# Sequence edits in a minibinder against coiled-coil domain-containing protein 93

The target was coiled-coil domain-containing protein 93.

Target sequence: LPQARRNREIAVLRRRIDEVPSRAELTQYQKRFLELYGQVSATHKETKQFFTLYNTLDDKKVYLEKEVNLLNSIHDNFQQAMSSSAARDQFLRQMEQIVEGIKQSRVKLEKKKQENKMRRDQLNDEYLELLDKQRLYFKTVKDFKE

Starting binder sequence: MASFEERFRRRRSGRFGDDIEELIDAARVLKRRERRLLRRIAEILEPFLRRSDDEDGEPEKARARRIARKVRELLR

Predicted starting complex, target first:
């Protein structure tokens, strides 16, 4: 398949570049590889977290539409709701349930947003730590060179 | 109407920033709708808050005040 052949050709070219590497060239290749790997890994994780957050927003949209329909139905019966103490109490309990549901929907969405942010921050910190370790490693190797 | 998942998949080969901006815009729209719903609830509660303090109105007025406070907190 064209993609598999292309990947093999890329691997062959990469190995030929590494056959006679200077220390500077080796450092450059490893740095570019770690940067690319970190970008691909972060992008993949961000895409999955982005998808999860989108589904949470879609669930909230569906929930809000249901609550609007429920409120409209309750409002249409407003005159009957005001006719007795029992009807008024039931009306107010339904309103309280709607408000509590909105609160919980907001809490759920905010929790998902925070989880996505924390995971992105963690991946970025791990990437930066790997870059620092590579820089220190090659500095140490260069210092022992002759 | 194409789902967000389908549009997101079509845009993965494109610019990632456009997909994030679309998600932010969707969140802003939902926030406005949520606030509109909360304001409508507050309006519907108003007759209960204006009832006289006669024998039938006092417990209902207290509950309506509690609900209205929750609505105000969510609108902040």
């Amino acid at each position: 398949l064209p993609q598999a052949r292309r990947n093999r050709e890329i691997a062959v070219l990469r190995r030929r570049i590494d056959e006679v590497p200077s220390r500077a060239e080796l450092t450059q290749y490893q740095k570019r590889f770690l940067e690319l790997y970190g970008q691909v890994s972060a992008t993949h994780k961000e895409t999955k977290q982005f998808f999860t957050l989108y589904n949470t927003l879609d669930d909230k949209k569906v929930y809000l539409e249901k609550e609007v329909n429920l409120l409209n139905s309750i409002h249409d019966n407003f005159q009957q709701a005001m006719s007795s103490s029992a009807a008024r109490d039931q009306f107010l309990r339904q309103m309280e349930q709607i408000v509590e549901g909105i609160k919980q929907s907001r809490v759920k969405l905010e929790k998902k947003k925070q989880e996505n942010k924390m995971r992105r921050d963690q991946l970025n910190d791990e990437y930066l730590e790997l870059l620092d370790k590579q820089r220190l490693y090659f500095k140490t190797v260069k210092d022992f060179k002759e | 109407m194409a789902s967000f998942e389908e549009r997101f998949r079509r845009r993965r080969s494109g610019r990632f920033g456009d997909d994030i901006e679309e998600l932010i815009d969707a969140a802003r729209v939902l926030k406005r709708r949520e606030r509109r719903l909360l304001r409508r609830i507050a309006e519907i509660l108003e007759p209960f808050l204006r009832r006289s303090d006669d024998e039938d109105g006092e417990p209902e007025k207290a509950r309506a005040r509690r609900i209205a406070r929750k609505v105000r907190e969510l609108l902040r």

All structures and binding outcomes described here were computed predictions, not measurements.

Step 1. The starting design, serving as the reference, received F4R/R40K. Binder Phe4 had rested against target Tyr54, while Arg40 touched target Leu71 and hydrogen-bonded to Asn72. The pair was predicted to be neutral and was not retained. Arg4 found no stable partner, suggesting that the aromatic contact was dispensable, while Lys40, also long and cationic, reproduced the arginine's interactions.

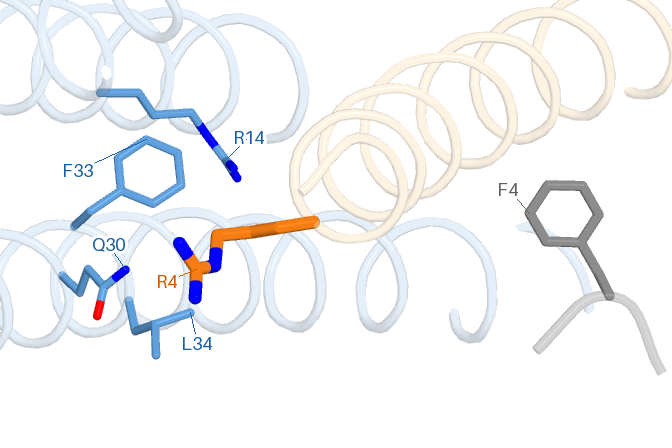
F4R with target Arg14, Gln30, Phe33 and Leu34, the old binder overlaid on the new pose (old side chain gray, new orange, target blue). The close-ups each come from a single predicted structure, whose polar contacts are dashed; some don't hold up in repeat predictions, and the text doesn't count them.

Step 2. I20L/R66N altered binder Ile20, which lay against target Phe50, and Arg66, which grazed target Glu96. The prediction was neutral, leaving the reference unchanged. Leu20 only brushed Phe50 and Asn66 remained marginal, so neither original side chain appeared essential.

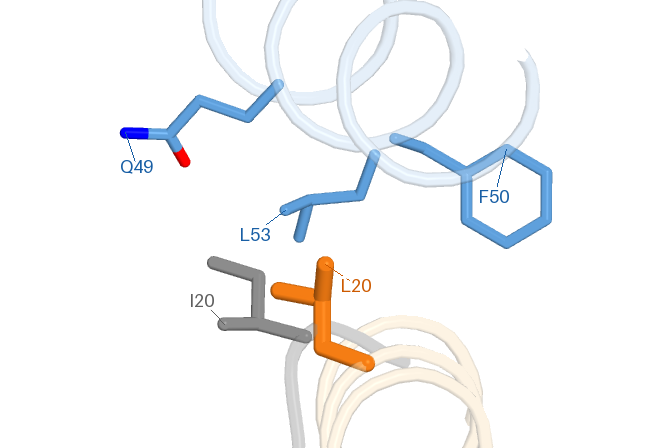
I20L beside target Gln49, Phe50 and Leu53.

Step 3. F4M/E34D replaced binder Phe4, next to target Tyr54, and Glu34, which formed salt bridges with target Lys60 and Arg106 and touched Ile102. The edits were predicted to be neutral and were set aside. Met4 made no lasting contact. Although the pose shifted, Asp34 kept the salt bridges, suggesting that a shorter acid could serve these basic residues.

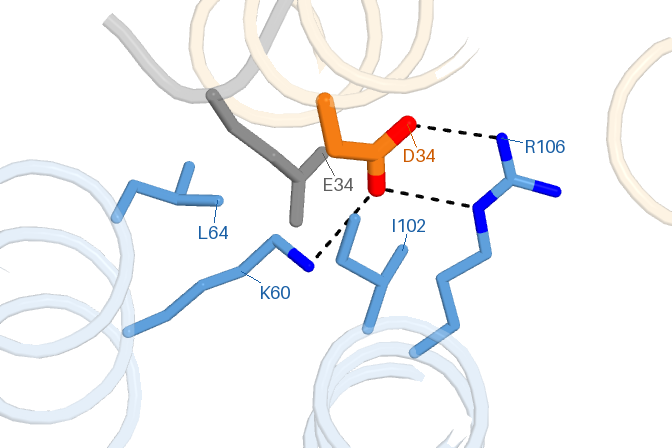
E34D among target Lys60, Leu64, Ile102 and Arg106.

Step 4. F16M/I44L changed binder Phe16, which contacted target Glu46, and Ile44, which sat against target Leu71, His75 and Phe91. Predicted to be beneficial, this design became the reference. Met16 lay against target Phe50, while Leu44 kept the isoleucine's partners and added target Phe78. Better nonpolar packing was a plausible cause, although neither edit was tested alone.

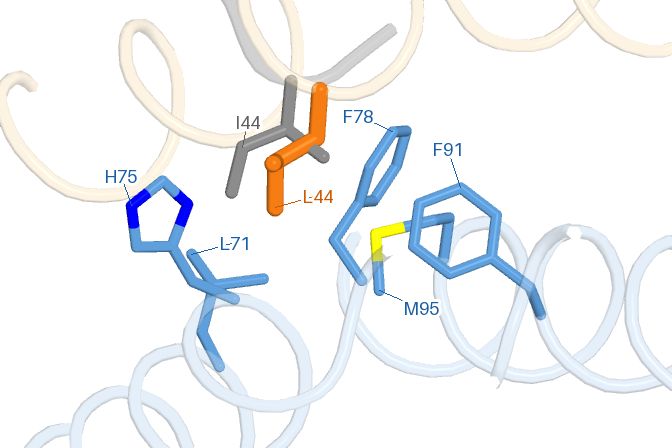
I44L with target Leu71, His75, Phe78 and Phe91.

Step 5. In F4L/R12K, the binder residues replaced were Phe4, against target Tyr54, and Arg12, hydrogen-bonded to target Thr47. The effect was predicted to be neutral, and the reference stood. Neither new side chain engaged the target consistently, implying that these contacts near the binder's N-terminus contributed little.

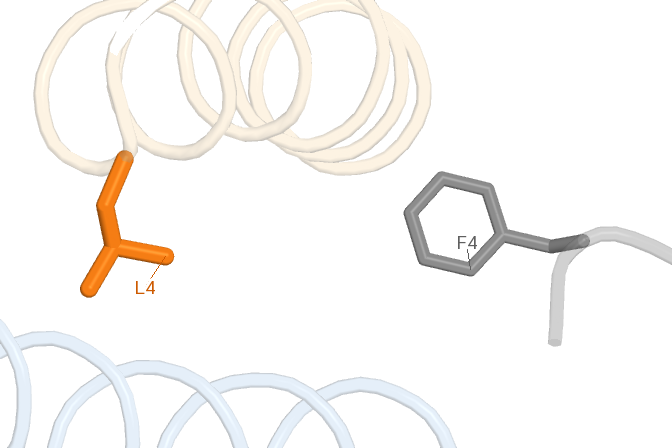
F4L with the old binder overlaid on the new pose and no target residue near enough to draw.

Step 6. F4A/E34N exchanged binder Phe4, beside target Tyr54, and Glu34, the bridge between target Lys60 and Arg106. The combination was predicted to be deleterious and was discarded. Ala4 had no steady partner, Asn34 merely grazed target Ile102, and the pose moved. Since other Phe4 replacements and Asp34 had been tolerated, the likeliest cause was loss of the negative charge at position 34.

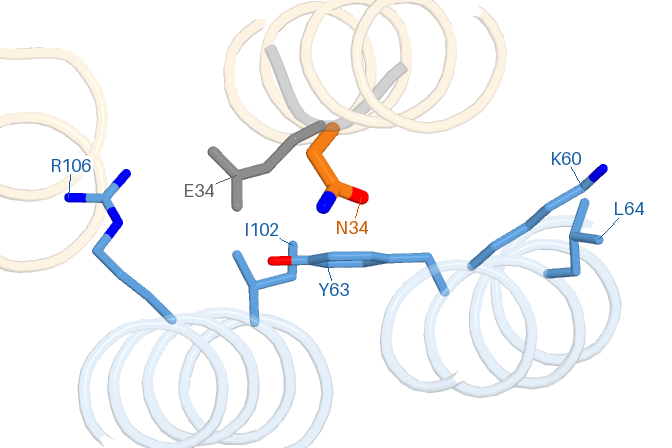
E34N with target Lys60, Leu64, Ile102 and Arg106.

Step 7. L45Y/F48M involved binder Leu45, in light contact with target Leu92 and Met95, and Phe48, seated among target Met82, Arg88, Phe91 and Leu92. The prediction was strongly deleterious, and neither edit was kept. Tyr45 pressed more closely on Leu92 and Met95, but Met48 lost Phe91. Removing the ring from this largely hydrophobic patch may have been costly, though crowding by the tyrosine could also have contributed.

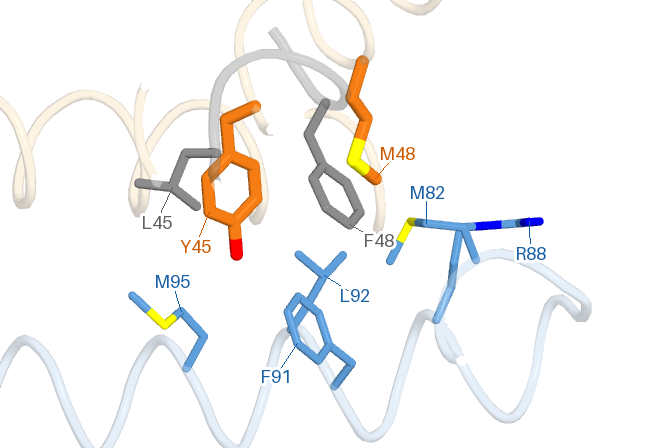
L45Y/F48M with target Met82, Arg88, Phe91, Leu92 and Met95.

Step 8. E5T/R12K modified binder Glu5, which touched target Phe51, and Arg12, the hydrogen-bond partner of target Thr47. A neutral prediction left the reference in place. Thr5 still met Phe51, a contact that apparently needed no charge, and Lys12 only skimmed target Pro2 and Thr47.

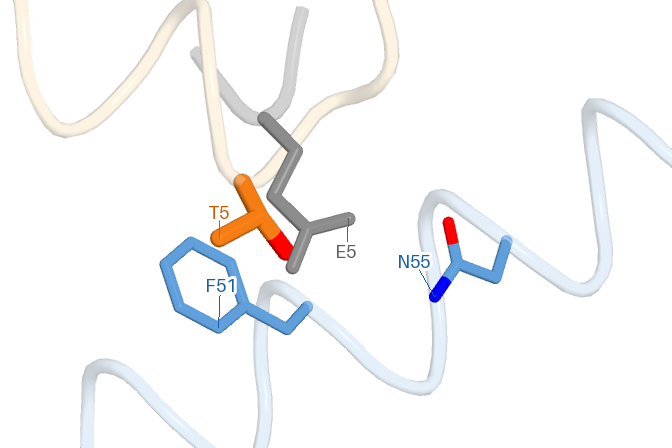
E5T near target Phe51 and Asn55.

Step 9. F48N/L74V replaced binder Phe48, in the patch around target Phe91, and Leu74, which lay against target Lys103 and Arg106 and made a backbone hydrogen bond to the latter. The pair was predicted to be strongly deleterious and was dropped. In a shifted pose, Asn48 reached only target Phe78 and Met82, and Val74 lost Arg106. A small polar amide probably suited the hydrophobic patch poorly, but either edit could have been responsible.

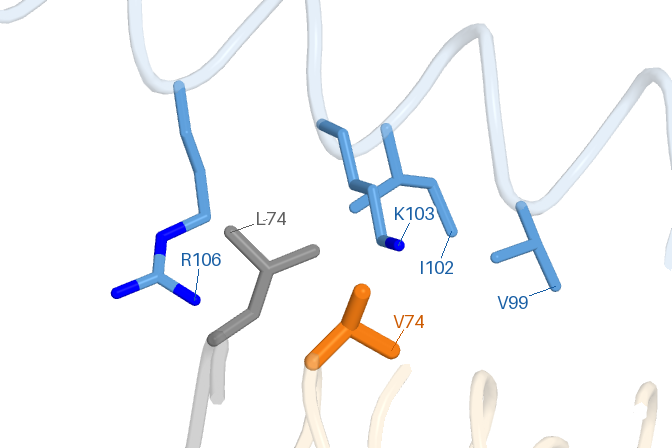
L74V with target Val99, Ile102, Lys103 and Arg106.

Step 10. L30I/R33E acted on binder Leu30, lodged against target Leu57, Lys60 and Lys61, and Arg33, salt-bridged to target Glu65. These edits were predicted to be neutral and were not adopted. The similarly sized Ile30 preserved the leucine's contacts. Glu33 lost the salt bridge and only brushed target Leu64, so that ion pair seemed expendable.

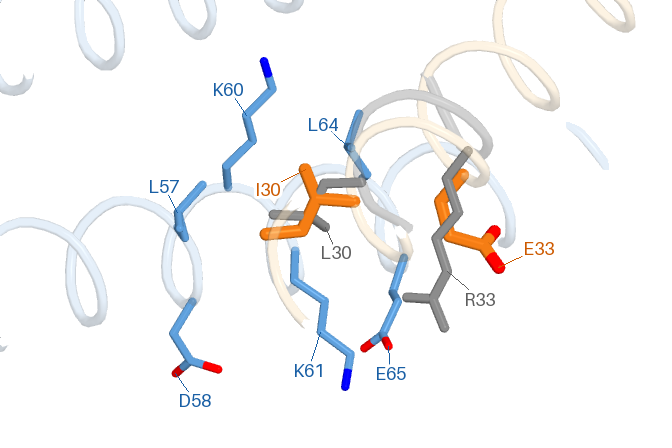
L30I/R33E with target Leu57, Lys60, Lys61, Leu64 and Glu65.

Step 11. R12L/E34D changed binder Arg12, bonded to target Thr47, and Glu34, paired with target Lys60 and Arg106. The predicted effect was neutral, so the reference remained. Leu12 grazed target Leu36 and the pose shifted, yet Asp34 again held the salt bridges. This supported the inference that charge mattered more than length there.

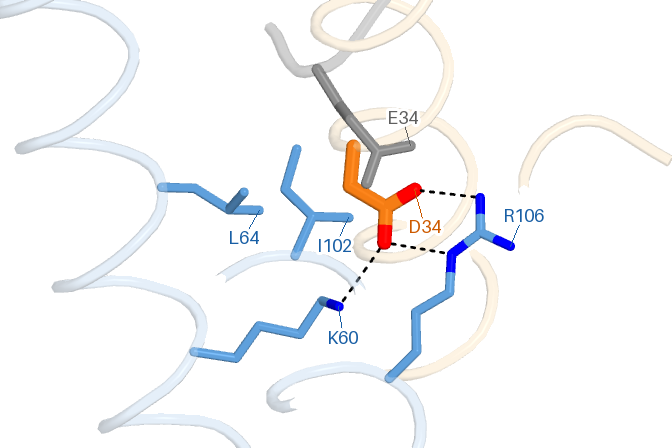
E34D alongside target Lys60, Leu64, Ile102 and Arg106.

Step 12. R51Y/L74W placed aromatic residues at binder Arg51, which sat near the like-charged target Arg88, and Leu74, against target Lys103 and Arg106. The design was rejected, the change being predicted to be strongly deleterious. Tyr51 had no stable contact. Trp74 kept the leucine's interactions, but nearby binder Lys70 and Val71 lost target Glu96 and Val99, respectively. The bulky indole may have disturbed the second helix's fit, although its effect was not isolated.

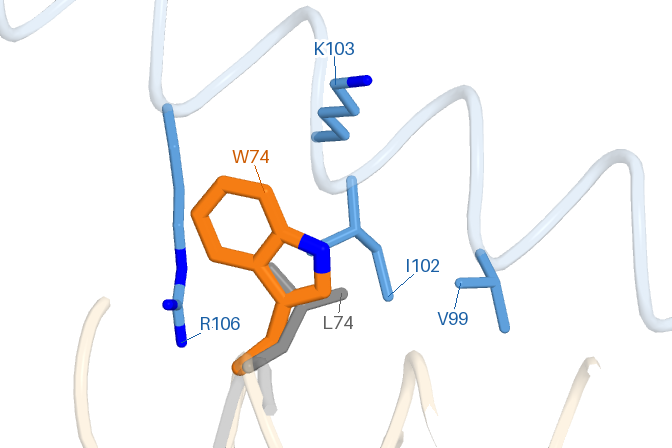
L74W with target Val99, Ile102, Lys103 and Arg106.

Step 13. F8L/M16F altered binder Phe8, against target Thr47 and Phe51, and Met16, against target Phe50. The outcome was predicted to be neutral, and the reference was kept. Leu8 disengaged, while the restored Phe16 returned to target Glu46. Tolerance of this reversal hinted, without proving, that I44L had mattered more in step 4.

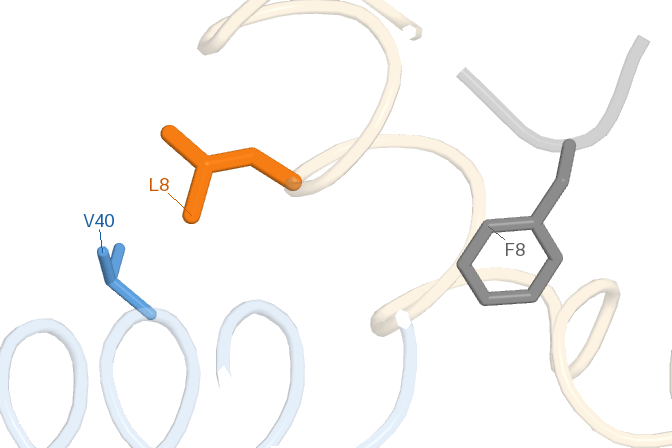
F8L and target Val40, with the old binder overlaid on the new pose.

Step 14. P47A/R51E replaced binder Pro47, which touched target Phe78, and Arg51, close to target Arg88. The pair was predicted to be beneficial and entered the reference. Ala47 retained Phe78, which binder Phe48 now also reached, and Glu51 hydrogen-bonded to target Gln79. Alanine may have regularized the helix while glutamate supplied a polar contact. Relief of charge repulsion was also possible, although it had not rescued step 12.

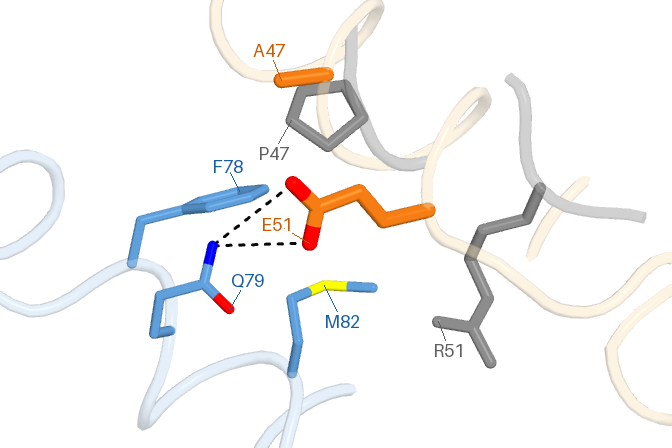
P47A/R51E with target Phe78, Gln79 and Met82, the old binder overlaid on the new pose.

Step 15. I41V/E60A shortened binder Ile41, which contacted target Leu71, Ile98 and Val99, and Glu60, which touched target Leu92 and paired with Arg88. Predicted to be neutral, the edits were not carried forward. Val41 kept only Leu71, and Ala60 lost the salt bridge. New packing of binder Leu37 and Leu44 against target Ile98 and Phe78, respectively, may have compensated.

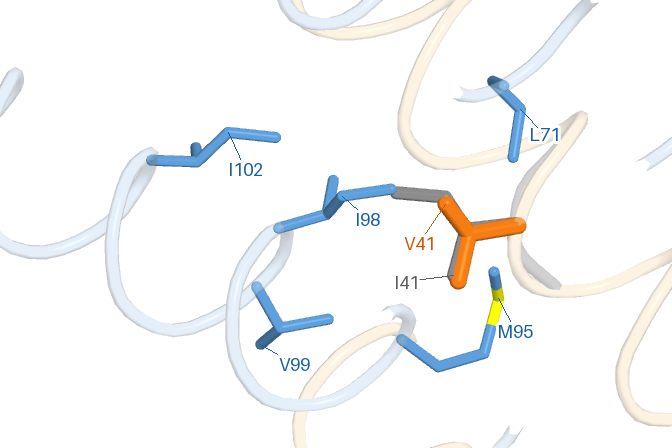
I41V among target Leu71, Met95, Ile98 and Val99.

Step 16. F48V/A64G trimmed binder Phe48, surrounded by target Phe78, Met82, Arg88, Phe91 and Leu92, and Ala64, which grazed target Leu92. The result was predicted to be strongly deleterious, and the reference stood. Val48 lost Arg88 but kept its other neighbors, while Gly64 remained peripheral. Valine probably filled the patch less fully, and glycine may have destabilized the second helix.

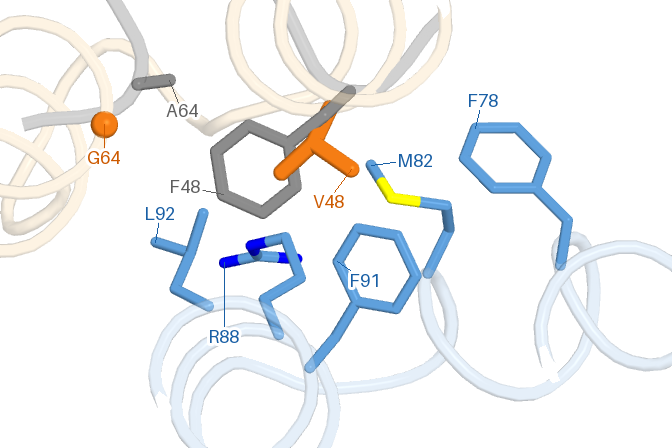
F48V/A64G with target Phe78, Met82, Arg88, Phe91 and Leu92.

Step 17. R9E/S13A changed binder Arg9 and Ser13, neither of which had a consistent target contact. The edits were predicted to be beneficial and were incorporated into the reference. In a shifted pose, Glu9 lay against target Leu130 and Ala13 skimmed target Leu123, Glu126 and Tyr127. Binder Arg10 now met target Tyr127 and Leu130 and hydrogen-bonded to Gln134. Engaging the target's C-terminal stretch plausibly explained the gain, though the edits' roles could not be separated.

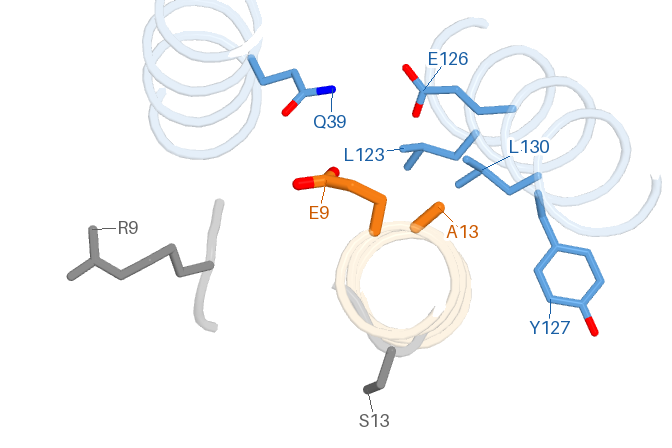
R9E/S13A with target Leu123, Glu126, Tyr127 and Leu130, the old binder overlaid on the new pose.

Step 18. L30Y/R63Q exchanged binder Leu30, against target Leu57, Lys60, Lys61 and Leu64, and Arg63, salt-bridged to target Asp89 and Glu96. A strongly deleterious prediction ruled the pair out. Tyr30 traded Lys61 for target Leu109, and Gln63 replaced the salt bridges with a hydrogen bond to Glu96. The pose moved, and binder Arg10 lost its new contacts. Added bulk, lost charge or both could have been the cause.

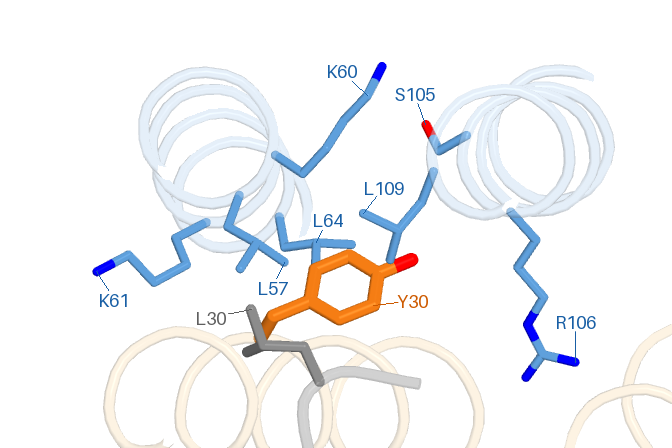
L30Y with target Leu57, Lys60, Lys61, Leu64 and Leu109.

Step 19. R12K/K31E modified binder Arg12, which paired with target Glu126 near the like-charged Arg119, and binder Lys31, which had no steady partner. The change was predicted to be neutral and was not kept. Lys12 hydrogen-bonded to target Thr43. Glu31 formed a salt bridge with target Lys113 but also approached Glu110, so attraction and repulsion may have canceled.

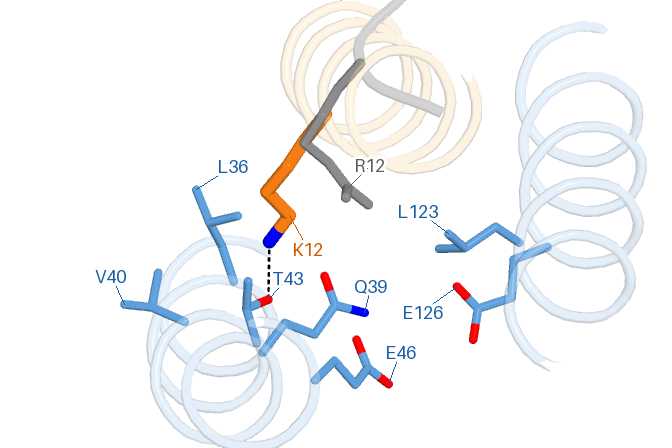
R12K with target Thr43, Glu46, Leu123 and Glu126.

The best design overall came from step 17. It carried R9E/S13A/F16M/I44L/P47A/R51E and was predicted to be far better than the start, with a confidently modelled interface.

Final binder sequence: MASFEERFERRRAGRMGDDIEELIDAARVLKRRERRLLRRIAELLEAFLRESDDEDGEPEKARARRIARKVRELLR

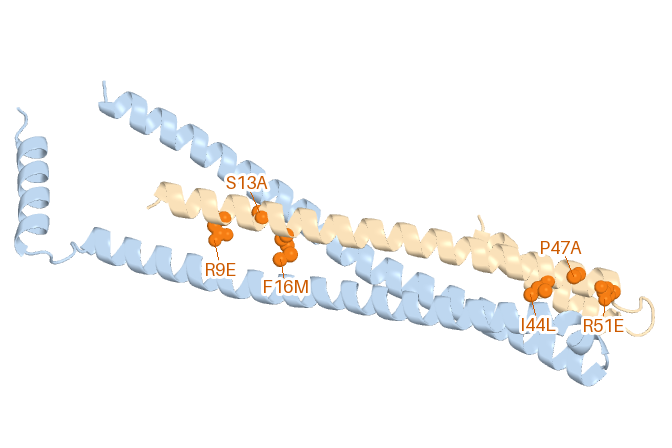
The final complex, with the target pale blue, the binder pale orange and side chains that differ from the start as orange spheres.

Overall, the predictions favored a long hydrophobic binder face supported by complementary charges. On the first helix, Leu23, Leu30, Leu37, Ile41 and Leu44 followed the target from Phe50 to His75, and binder Phe48 occupied the patch around target Phe91. On the second, Ile67, Val71 and Leu74 covered target Leu92 to Arg106. An acid of either length was favored at binder position 34, facing target Lys60 and Arg106, while binder Arg63 complemented target Asp89 and Glu96. In the binder, Met16 with Leu44, Ala47 with Glu51, and Glu9 with Ala13 were favored as pairs, whereas positions 4 and 12 tolerated varied side chains.

The predictions argued most consistently against replacing binder Phe48 with a smaller, nonaromatic residue. They also disfavored designs that removed the charge at position 34 or 63, put tyrosine at 30, or substituted valine or tryptophan at 74, although each of these edits was tested only alongside another.